The target is a DUF6291 domain-containing protein from Bacillota, possibly a single domain of it.

Target sequence: MNRKKSFILYHDYRQHLELLSDEEKGKLLMALFEYSEDGVIPDFDGMLKMAFSFIKAQIDRDAAKYAAVCEKNRENIQRRWKKEDAEA

Starting nanobody, numbered sequentially along the chain: QVQLVESGGGLVQPGGSLRLSCAASGSDIIFDFWGWYRQAPGEQRESVASMDSSGKASYADSVKGRFTISRDNAKNTVALQMNSLKPEDTAVYYCHAARETETGASHYWGQGTQVTVSS

Computed backbone of the complex, before any changes:
Amino acid sequence: MNRKKSFILYHDYRQHLELLSDEEKGKLLMALFEYSEDGVIPDFDGMLKMAFSFIKAQIDRDAAKYAAVCEKNRENIQRRWKKEDAEA
Amino acid sequence: QVQLVESGGGLVQPGGSLRLSCAASGSDIIFDFWGWYRQAPGEQRESVASMDSSGKASYADSVKGRFTISRDNAKNTVALQMNSLKPEDTAVYYCHAARETETGASHYWGQGTQVTVSS
Repeated sequence: MNRKKSFILYHDYRQHLELLSDEEKGKLLMALFEYSEDGVIPDFDGMLKMAFSFIKAQIDRDAAKYAAVCEKNRENIQRRWKKEDAEA
Repeated sequence: QVQLVESGGGLVQPGGSLRLSCAASGSDIIFDFWGWYRQAPGEQRESVASMDSSGKASYADSVKGRFTISRDNAKNTVALQMNSLKPEDTAVYYCHAARETETGASHYWGQGTQVTVSS
């Protein structure tokens, strides 16, 4: 089970958001949900494209880190069960 | 330690032209985005022009057809050609560059260069 139910909004995202209008901030927020949930990449340009691109990169790094932790936990559980079976 | 340095600002009459230039020191850095922003006294900073990593330019409606952003990746510079200047274009113009890093993103800003359009 490695499906995430959330993504993190880091404080340093403020520097990206402050470059955007309120309308663009709204478009960005919804695009980030659609990307995190369904992998949808919007057709943005300008500063909106820049903000999306940098935040997407962090979402991707966080997702990879989460998946790696889940994989390591699964391997540890399997390794423990194999040891218990062999000793039994 | 990356520093952006603008040049080319000054005083010009309405209808005139200026070319702003911005060079990045710290040589080996490739930026994903370049932009020009401006701020008049008592006003909020506004985006004027930007260019993404593919070379696609975007402009504020108030400058479309008059301003052109260009870059030279070999020299690590960006320029803003400003034609048909109006008094409303009077502002401090700031160079902006941004790049993805291994742990996030970095934004870099120049010190600004004054552009004054006045008779």

All structures and outcomes here come from computational prediction rather than measurement, and real binding may differ.

## Trial 1

Glu100Ile/Ala105Met, both in CDR3, gives a predicted gain of affinity and becomes the incumbent. Glu100 formed a salt bridge with target Arg61 and lay against Phe54 and Ala57; Ile100 instead meets Met50 and Phe54. Ala105 reached only target Phe54, whereas Met105 also reaches His16 and Met47. The pose shifts, moving binder Phe33 onto target Gly46 and Met47. Covering this largely nonpolar helical surface seems worth more than the salt bridge, though neither mutation is tested alone.

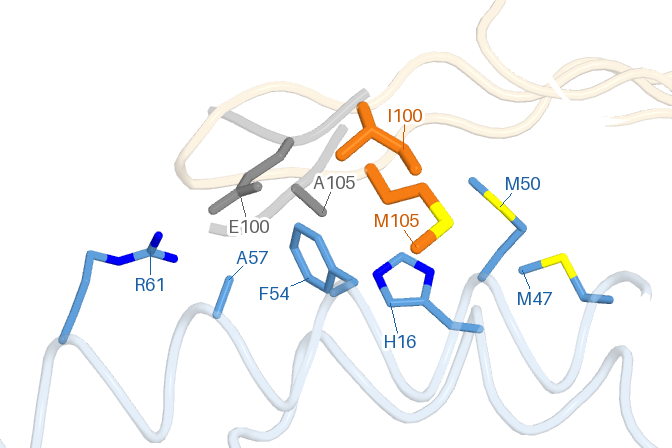
Glu100Ile/Ala105Met near target His16, Met47, Met50, Phe54 and Arg61, with old side chains gray, new ones orange and target residues blue. Here and below, any dashes link polar atoms that lie close in one sampled model; the text follows the consensus of the predictions, so the two can differ.

## Trial 2

With Asp52Tyr in CDR2 and His107Leu in CDR3, the variant is predicted to bind far less strongly than the incumbent. No reliable pose emerges. Asp52 had no consistent contact, but His107 hydrogen-bonded to target His16 and rested against Gln15, Leu19 and Met47. Leucine cannot make that bond, so it is the likelier cause.

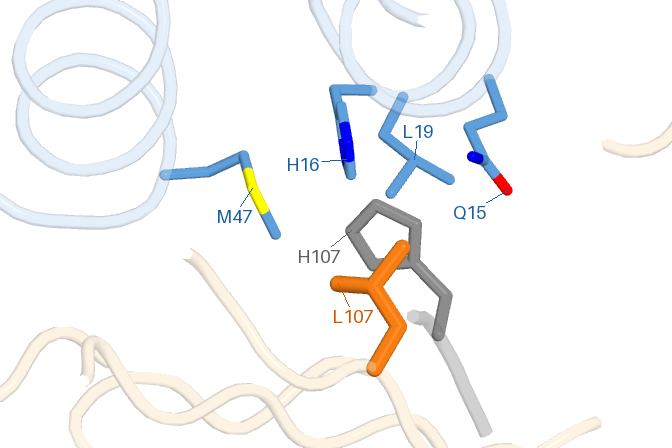
His107Leu beside target Gln15, His16, Leu19 and Met47.

## Trial 3

Predicted binding deteriorates sharply after Glu102Lys/His107Ser in CDR3. Again the binder cannot be placed with confidence. Serine is probably too short to replace the histidine's packing. Glu102 bonded through its backbone to target Arg61, and lysine there might add charge repulsion.

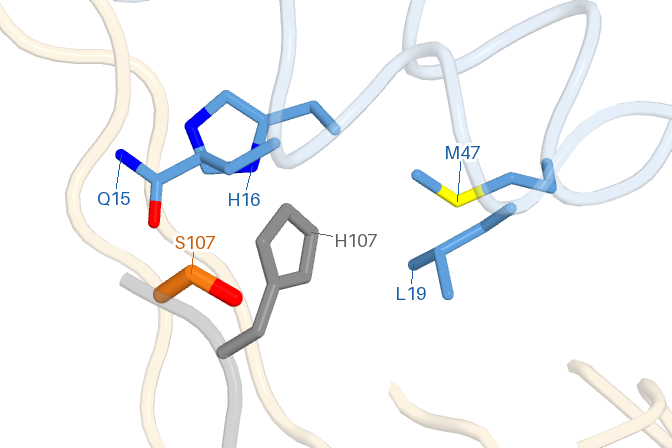
His107Ser beside target Gln15, His16, Leu19 and Met47.

## Trial 4

For Phe33Leu/Thr103Tyr, in CDR1 and CDR3, the prediction is a gain of affinity, and both mutations are kept. Leu33 covers target Gly46, Met47 and Met50 just as phenylalanine did, while Tyr103 gives up threonine's faint touch on Phe54. Binder Asp32 and Met105 now meet target Met50, and binder Lys56 lies against target Asp45. The smaller leucine may let neighboring residues settle closer, but the credit belongs to the pair.

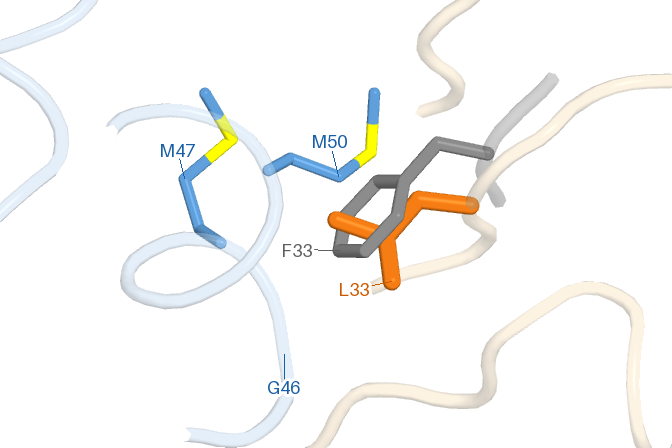
Phe33Leu against target Gly46, Met47 and Met50.

## Trial 5

The CDR3 variant Ile100Phe/Met105Leu is expected to bind about as strongly as the incumbent, which stays. Phe100 keeps target Met50 and Phe54. Leu105 keeps target His16, Met50 and Phe54 but lets go of Met47. Both positions appear to allow some variety in hydrophobic shape.

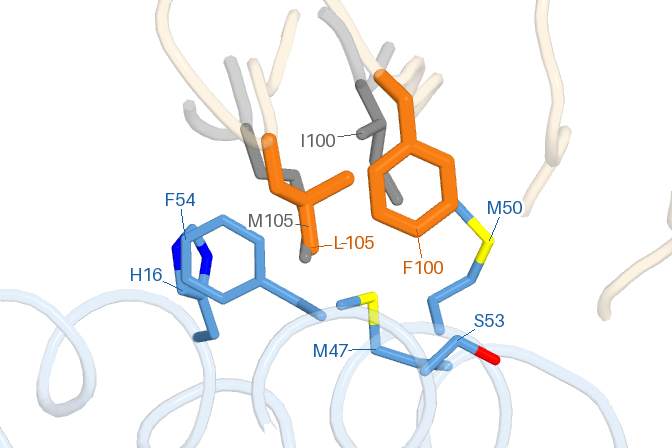
Ile100Phe/Met105Leu among target His16, Met47, Met50 and Phe54.

## Trial 6

Modelled binding remains comparable after Ser50Gln/Gly104Trp, in CDR2 and CDR3, and neither is adopted. Where serine only grazed target Gly46 and Met47, Gln50 contacts both and hydrogen-bonds to the Met47 backbone. Trp104, like glycine, merely brushes target Phe54. The added contacts bring no evident benefit, perhaps because burying a polar amide has its own cost.

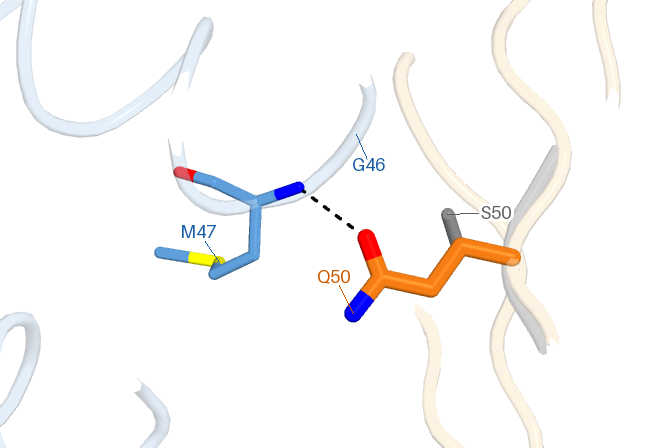
Ser50Gln beside target Gly46 and Met47.

## Trial 7

Ser58Asn/Ala98Thr, in CDR2 and CDR3, brings no predicted change in affinity, so the incumbent stands. Asn58 firms up a faint contact with target Asp45, and position 98 stays marginal, grazing Met47 instead of Met50. Binder Asp52 gains a salt bridge to target Lys49 while binder Asp32 leaves Met50. These peripheral changes may cancel or simply matter little.

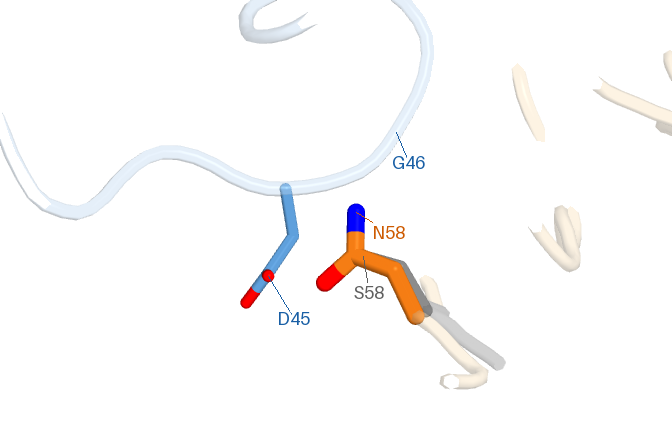
Ser58Asn beside target Asp45 and Gly46.

## Trial 8

The Leu33Ser/Met105Asp variant is predicted to bind much more weakly than the incumbent. It has no dependable pose. Both original side chains covered target Met47 and Met50, and Met105 also covered His16 and Phe54. Short polar replacements probably leave that surface unfilled, and aspartate would be costly to bury there.

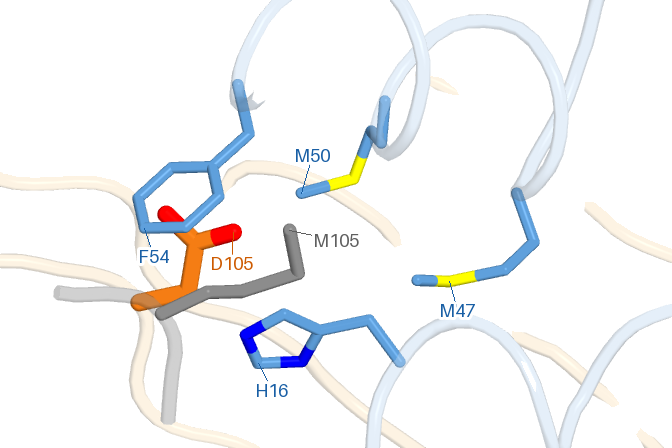
Met105Asp, laid onto the incumbent's pose, near target His16, Met47, Met50 and Phe54.

## Trial 9

Computed binding deteriorates after Leu33Gly/Ile100Leu. Leu100 retains isoleucine's contacts with target Met50 and Phe54, but Gly33 loses Gly46 and Met47 and scarcely reaches Met50. Binder His107 also leaves target Met47. The missing side chain at 33 is the probable cause, and a new hydrogen bond from binder Asp52 to the target Gly46 backbone does not make up for it.

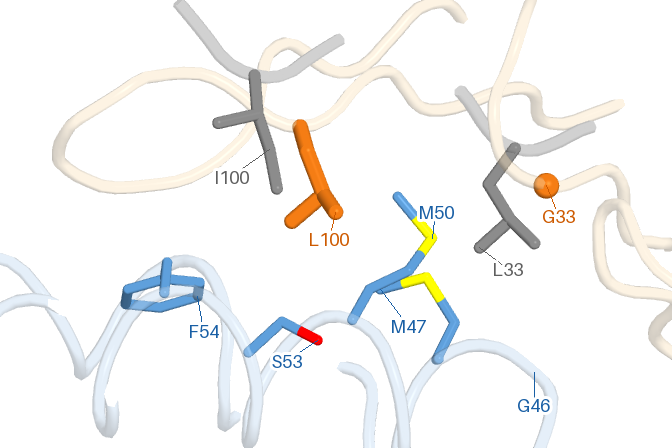
Leu33Gly/Ile100Leu near target Gly46, Met47, Met50 and Phe54.

## Trial 10

For Met105Leu/His107Leu, the prediction is a large loss of affinity. Leu105 holds target His16 and Met47 but loses Met50 and Phe54. Leu107 lies against target His16 and Leu19, without histidine's hydrogen bond or its Met47 contact. Since Leu105 was tolerated in trial 5, suspicion falls mainly on position 107.

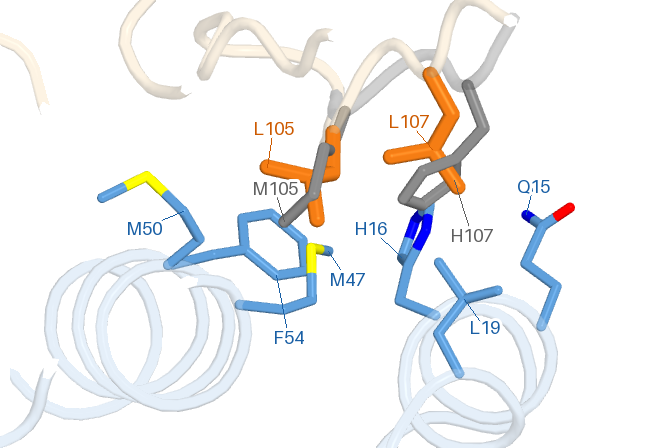
Met105Leu/His107Leu among target His16, Leu19, Met47, Met50 and Phe54.

## Trial 11

With Asp32Leu in CDR1 and Met105Tyr, the variant is expected to bind far less strongly than the incumbent. No credible pose is found. Asp32 contacted only target Met50, whereas Met105 fitted among His16, Met47, Met50 and Phe54. A rigid ring with a hydroxyl may not suit that space, although Leu32 could share the blame.

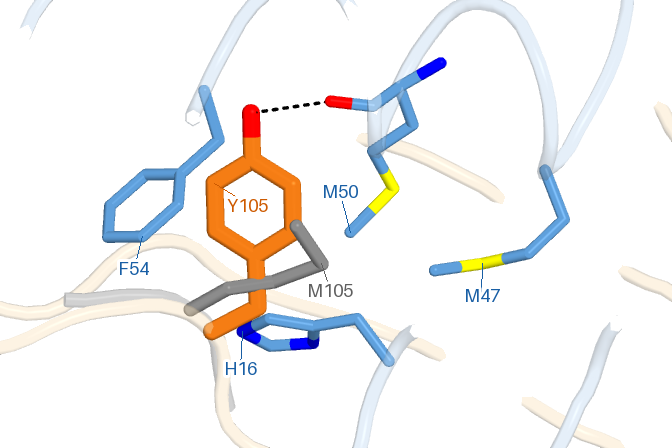
Met105Tyr among target His16, Met47, Met50 and Phe54.

## Trial 12

Predicted binding remains comparable after Asp32Gln/Leu33Ile in CDR1, and the incumbent is retained. Ile33 reproduces leucine's contacts with target Gly46, Met47 and Met50, while Gln32 only skims Met50. Binder Ile100 and Met105 shed some packing as binder Glu102 and Tyr103 engage target Arg61. Either branched hydrophobic side chain seems to serve at 33.

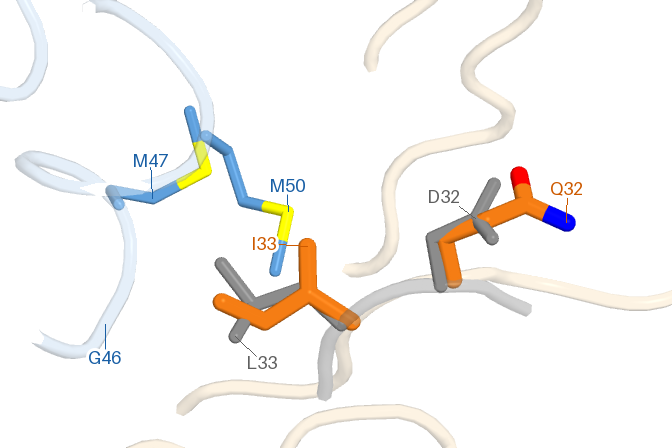
Asp32Gln/Leu33Ile beside target Gly46, Met47 and Met50.

## Trial 13

Gly104Ser/His107Gln gives a large predicted loss of affinity. Ser104 is as marginal to target Phe54 as glycine was. Gln107 preserves the hydrogen bond to target His16 but loses Met47, and new contacts with Arg61, including a salt bridge from binder Glu102, do not compensate. Position 104 tolerated tryptophan, so the likely lesson is that 107 needs the histidine ring's packing as well as its hydrogen bond.

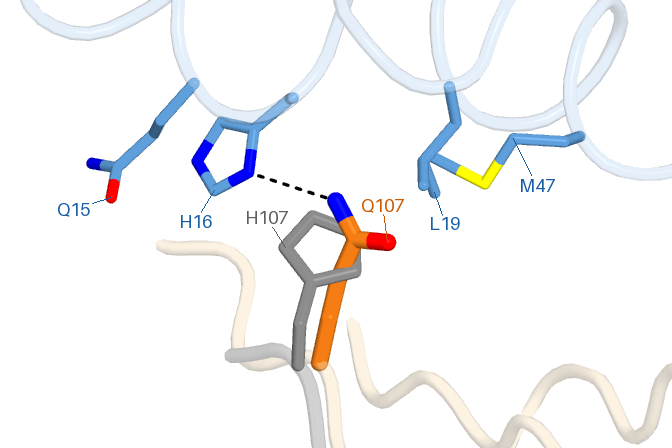
His107Gln beside target Gln15, His16, Leu19 and Met47.

## Trial 14

The Asp32Trp/Met105Gln variant is modelled as binding much more weakly than the incumbent. Its pose is unresolved. Glutamine is close to methionine in length but brings a polar amide toward target Met47, Met50 and Phe54, which suggests that reach alone is not enough at 105. Bulky Trp32, replacing a residue that lay on Met50, may also interfere.

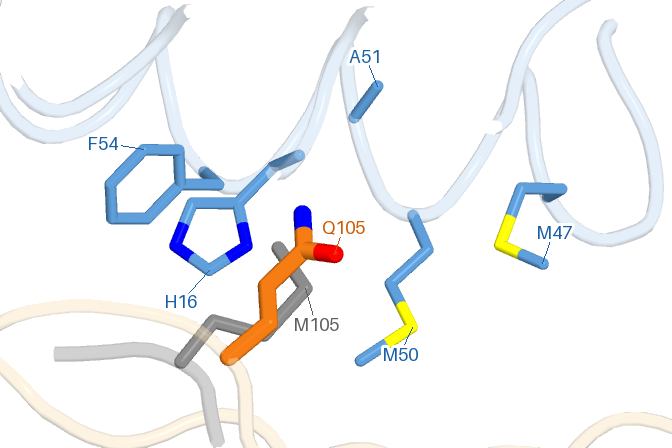
Met105Gln among target His16, Met47, Met50 and Phe54.

## Trial 15

Computed binding deteriorates sharply after Leu33His/Ala98Val. His33 keeps target Gly46 and Met50 but loses Met47, and Val98 only grazes the two methionines. Binder Tyr37 and His96 leave target Leu19, and binder Asp32 leaves Met50. A polar ring at 33 plausibly suits the methionine surface poorly.

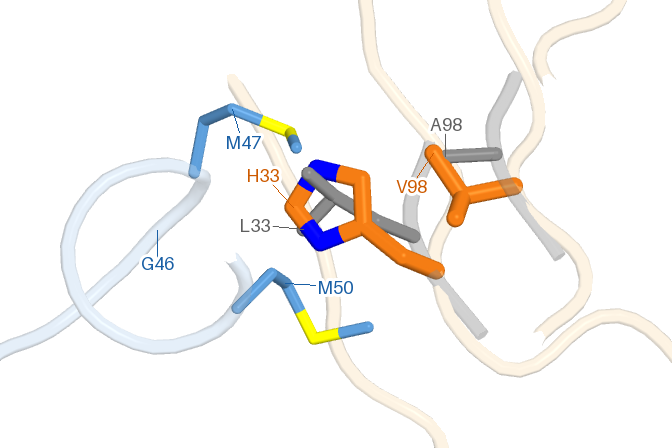
Leu33His/Ala98Val near target Gly46, Met47 and Met50.

## Trial 16

For Met105Asp/His107Trp, the prediction is a large loss of affinity. No trustworthy pose remains. Both original residues engaged target His16 and Met47. Aspartate again brings charge to a nonpolar patch, and tryptophan may be too large for the histidine's place; either could be enough.

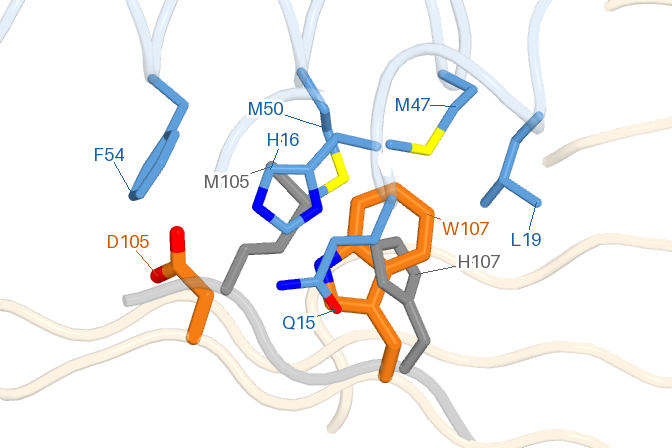
Met105Asp/His107Trp, laid onto the incumbent's pose, near target His16, Leu19, Met47, Met50 and Phe54.

## Trial 17

The CDR3 variant Ala98Val/Gly104Gln is predicted to bind more strongly than the incumbent and replaces it. The mutated residues' contacts do not explain why: Val98 only grazes target Met47, as alanine did Met50, and Gln104 stays marginal to Phe54. Elsewhere, binder Asp52 forms a salt bridge with target Lys49, and binder Glu102 and Tyr103 engage Arg61, though these contacts also appeared without benefit earlier. The losses at target Leu19 and Met50 seen in trial 15 recur here, which points to His33 as the main problem in that trial.

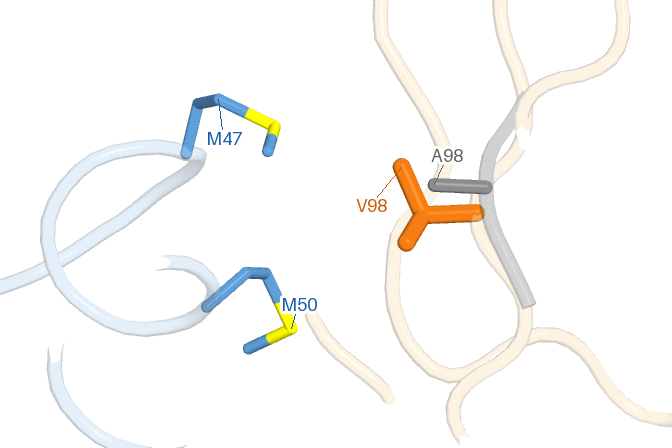
Ala98Val near target Met47 and Met50.

## Trial 18

Modelled binding remains comparable after Asp32Asn/Ser54Asp, in CDR1 and CDR2, and neither is kept. Asn32 skims target Met50 as aspartate did. Asp54 comes near target Lys49, which serine did not consistently reach, but forms no salt bridge. Both positions seem too peripheral for these mutations to matter.

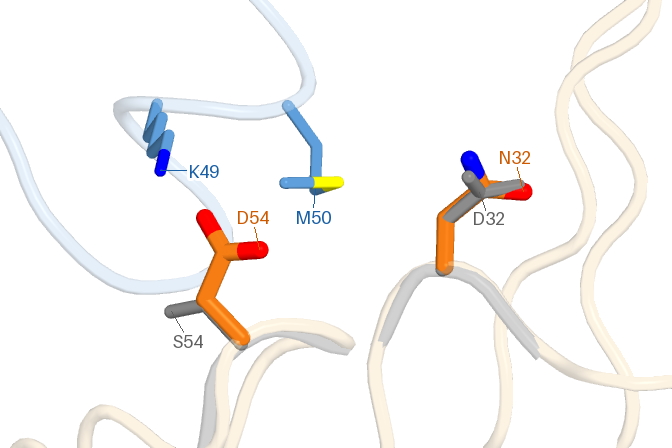
Asp32Asn/Ser54Asp near target Lys49 and Met50.

## The resulting design

The best design is the trial 17 variant, carrying Phe33Leu/Ala98Val/Glu100Ile/Thr103Tyr/Gly104Gln/Ala105Met. It is predicted to bind far better than the starting nanobody, with a confidently modelled interface.

Final sequence: QVQLVESGGGLVQPGGSLRLSCAASGSDIIFDLWGWYRQAPGEQRESVASMDSSGKASYADSVKGRFTISRDNAKNTVALQMNSLKPEDTAVYYCHAVRITEYQMSHYWGQGTQVTVSS

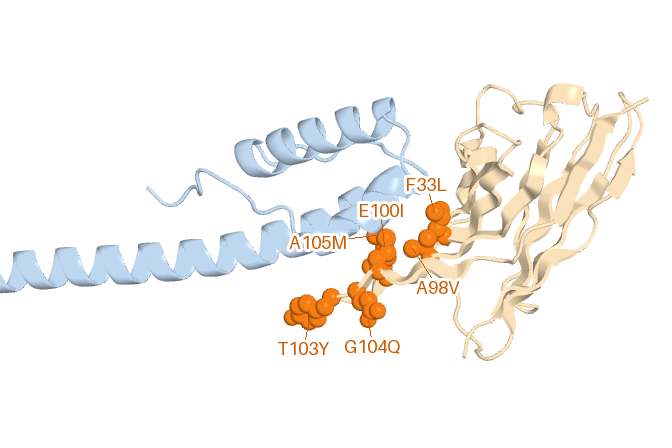
The whole final complex, with the target pale blue, the binder pale orange and side chains that differ from the start as orange spheres.

## What the target wants

The predictions favor hydrophobic coverage of target Met47, Met50 and Phe54. On the binder, that means leucine or isoleucine at 33, isoleucine or phenylalanine at 100, and methionine at 105, with leucine a possible substitute. They also favor keeping His107, which hydrogen-bonds to target His16 and rests on Leu19 and Met47 next to framework Trp109. Every variant that replaces it fares far worse, even when the hydrogen bond survives.

Around this core, binder Asp52 and Lys56 pair with target Lys49 and Asp45, and binder Glu102 and Tyr103 meet target Arg61. Extra contacts at this rim do not reliably improve predicted binding. Binder Val98 and Gln104 are worth keeping together, although their benefit is unexplained.

The predictions argue against glycine, serine or histidine at binder position 33, and against aspartate, glutamine or tyrosine at 105. Bulky hydrophobic residues at 32 remain in doubt, having appeared only alongside those substitutions at 105. All mutations were tested in pairs, so each single-position preference is an inference.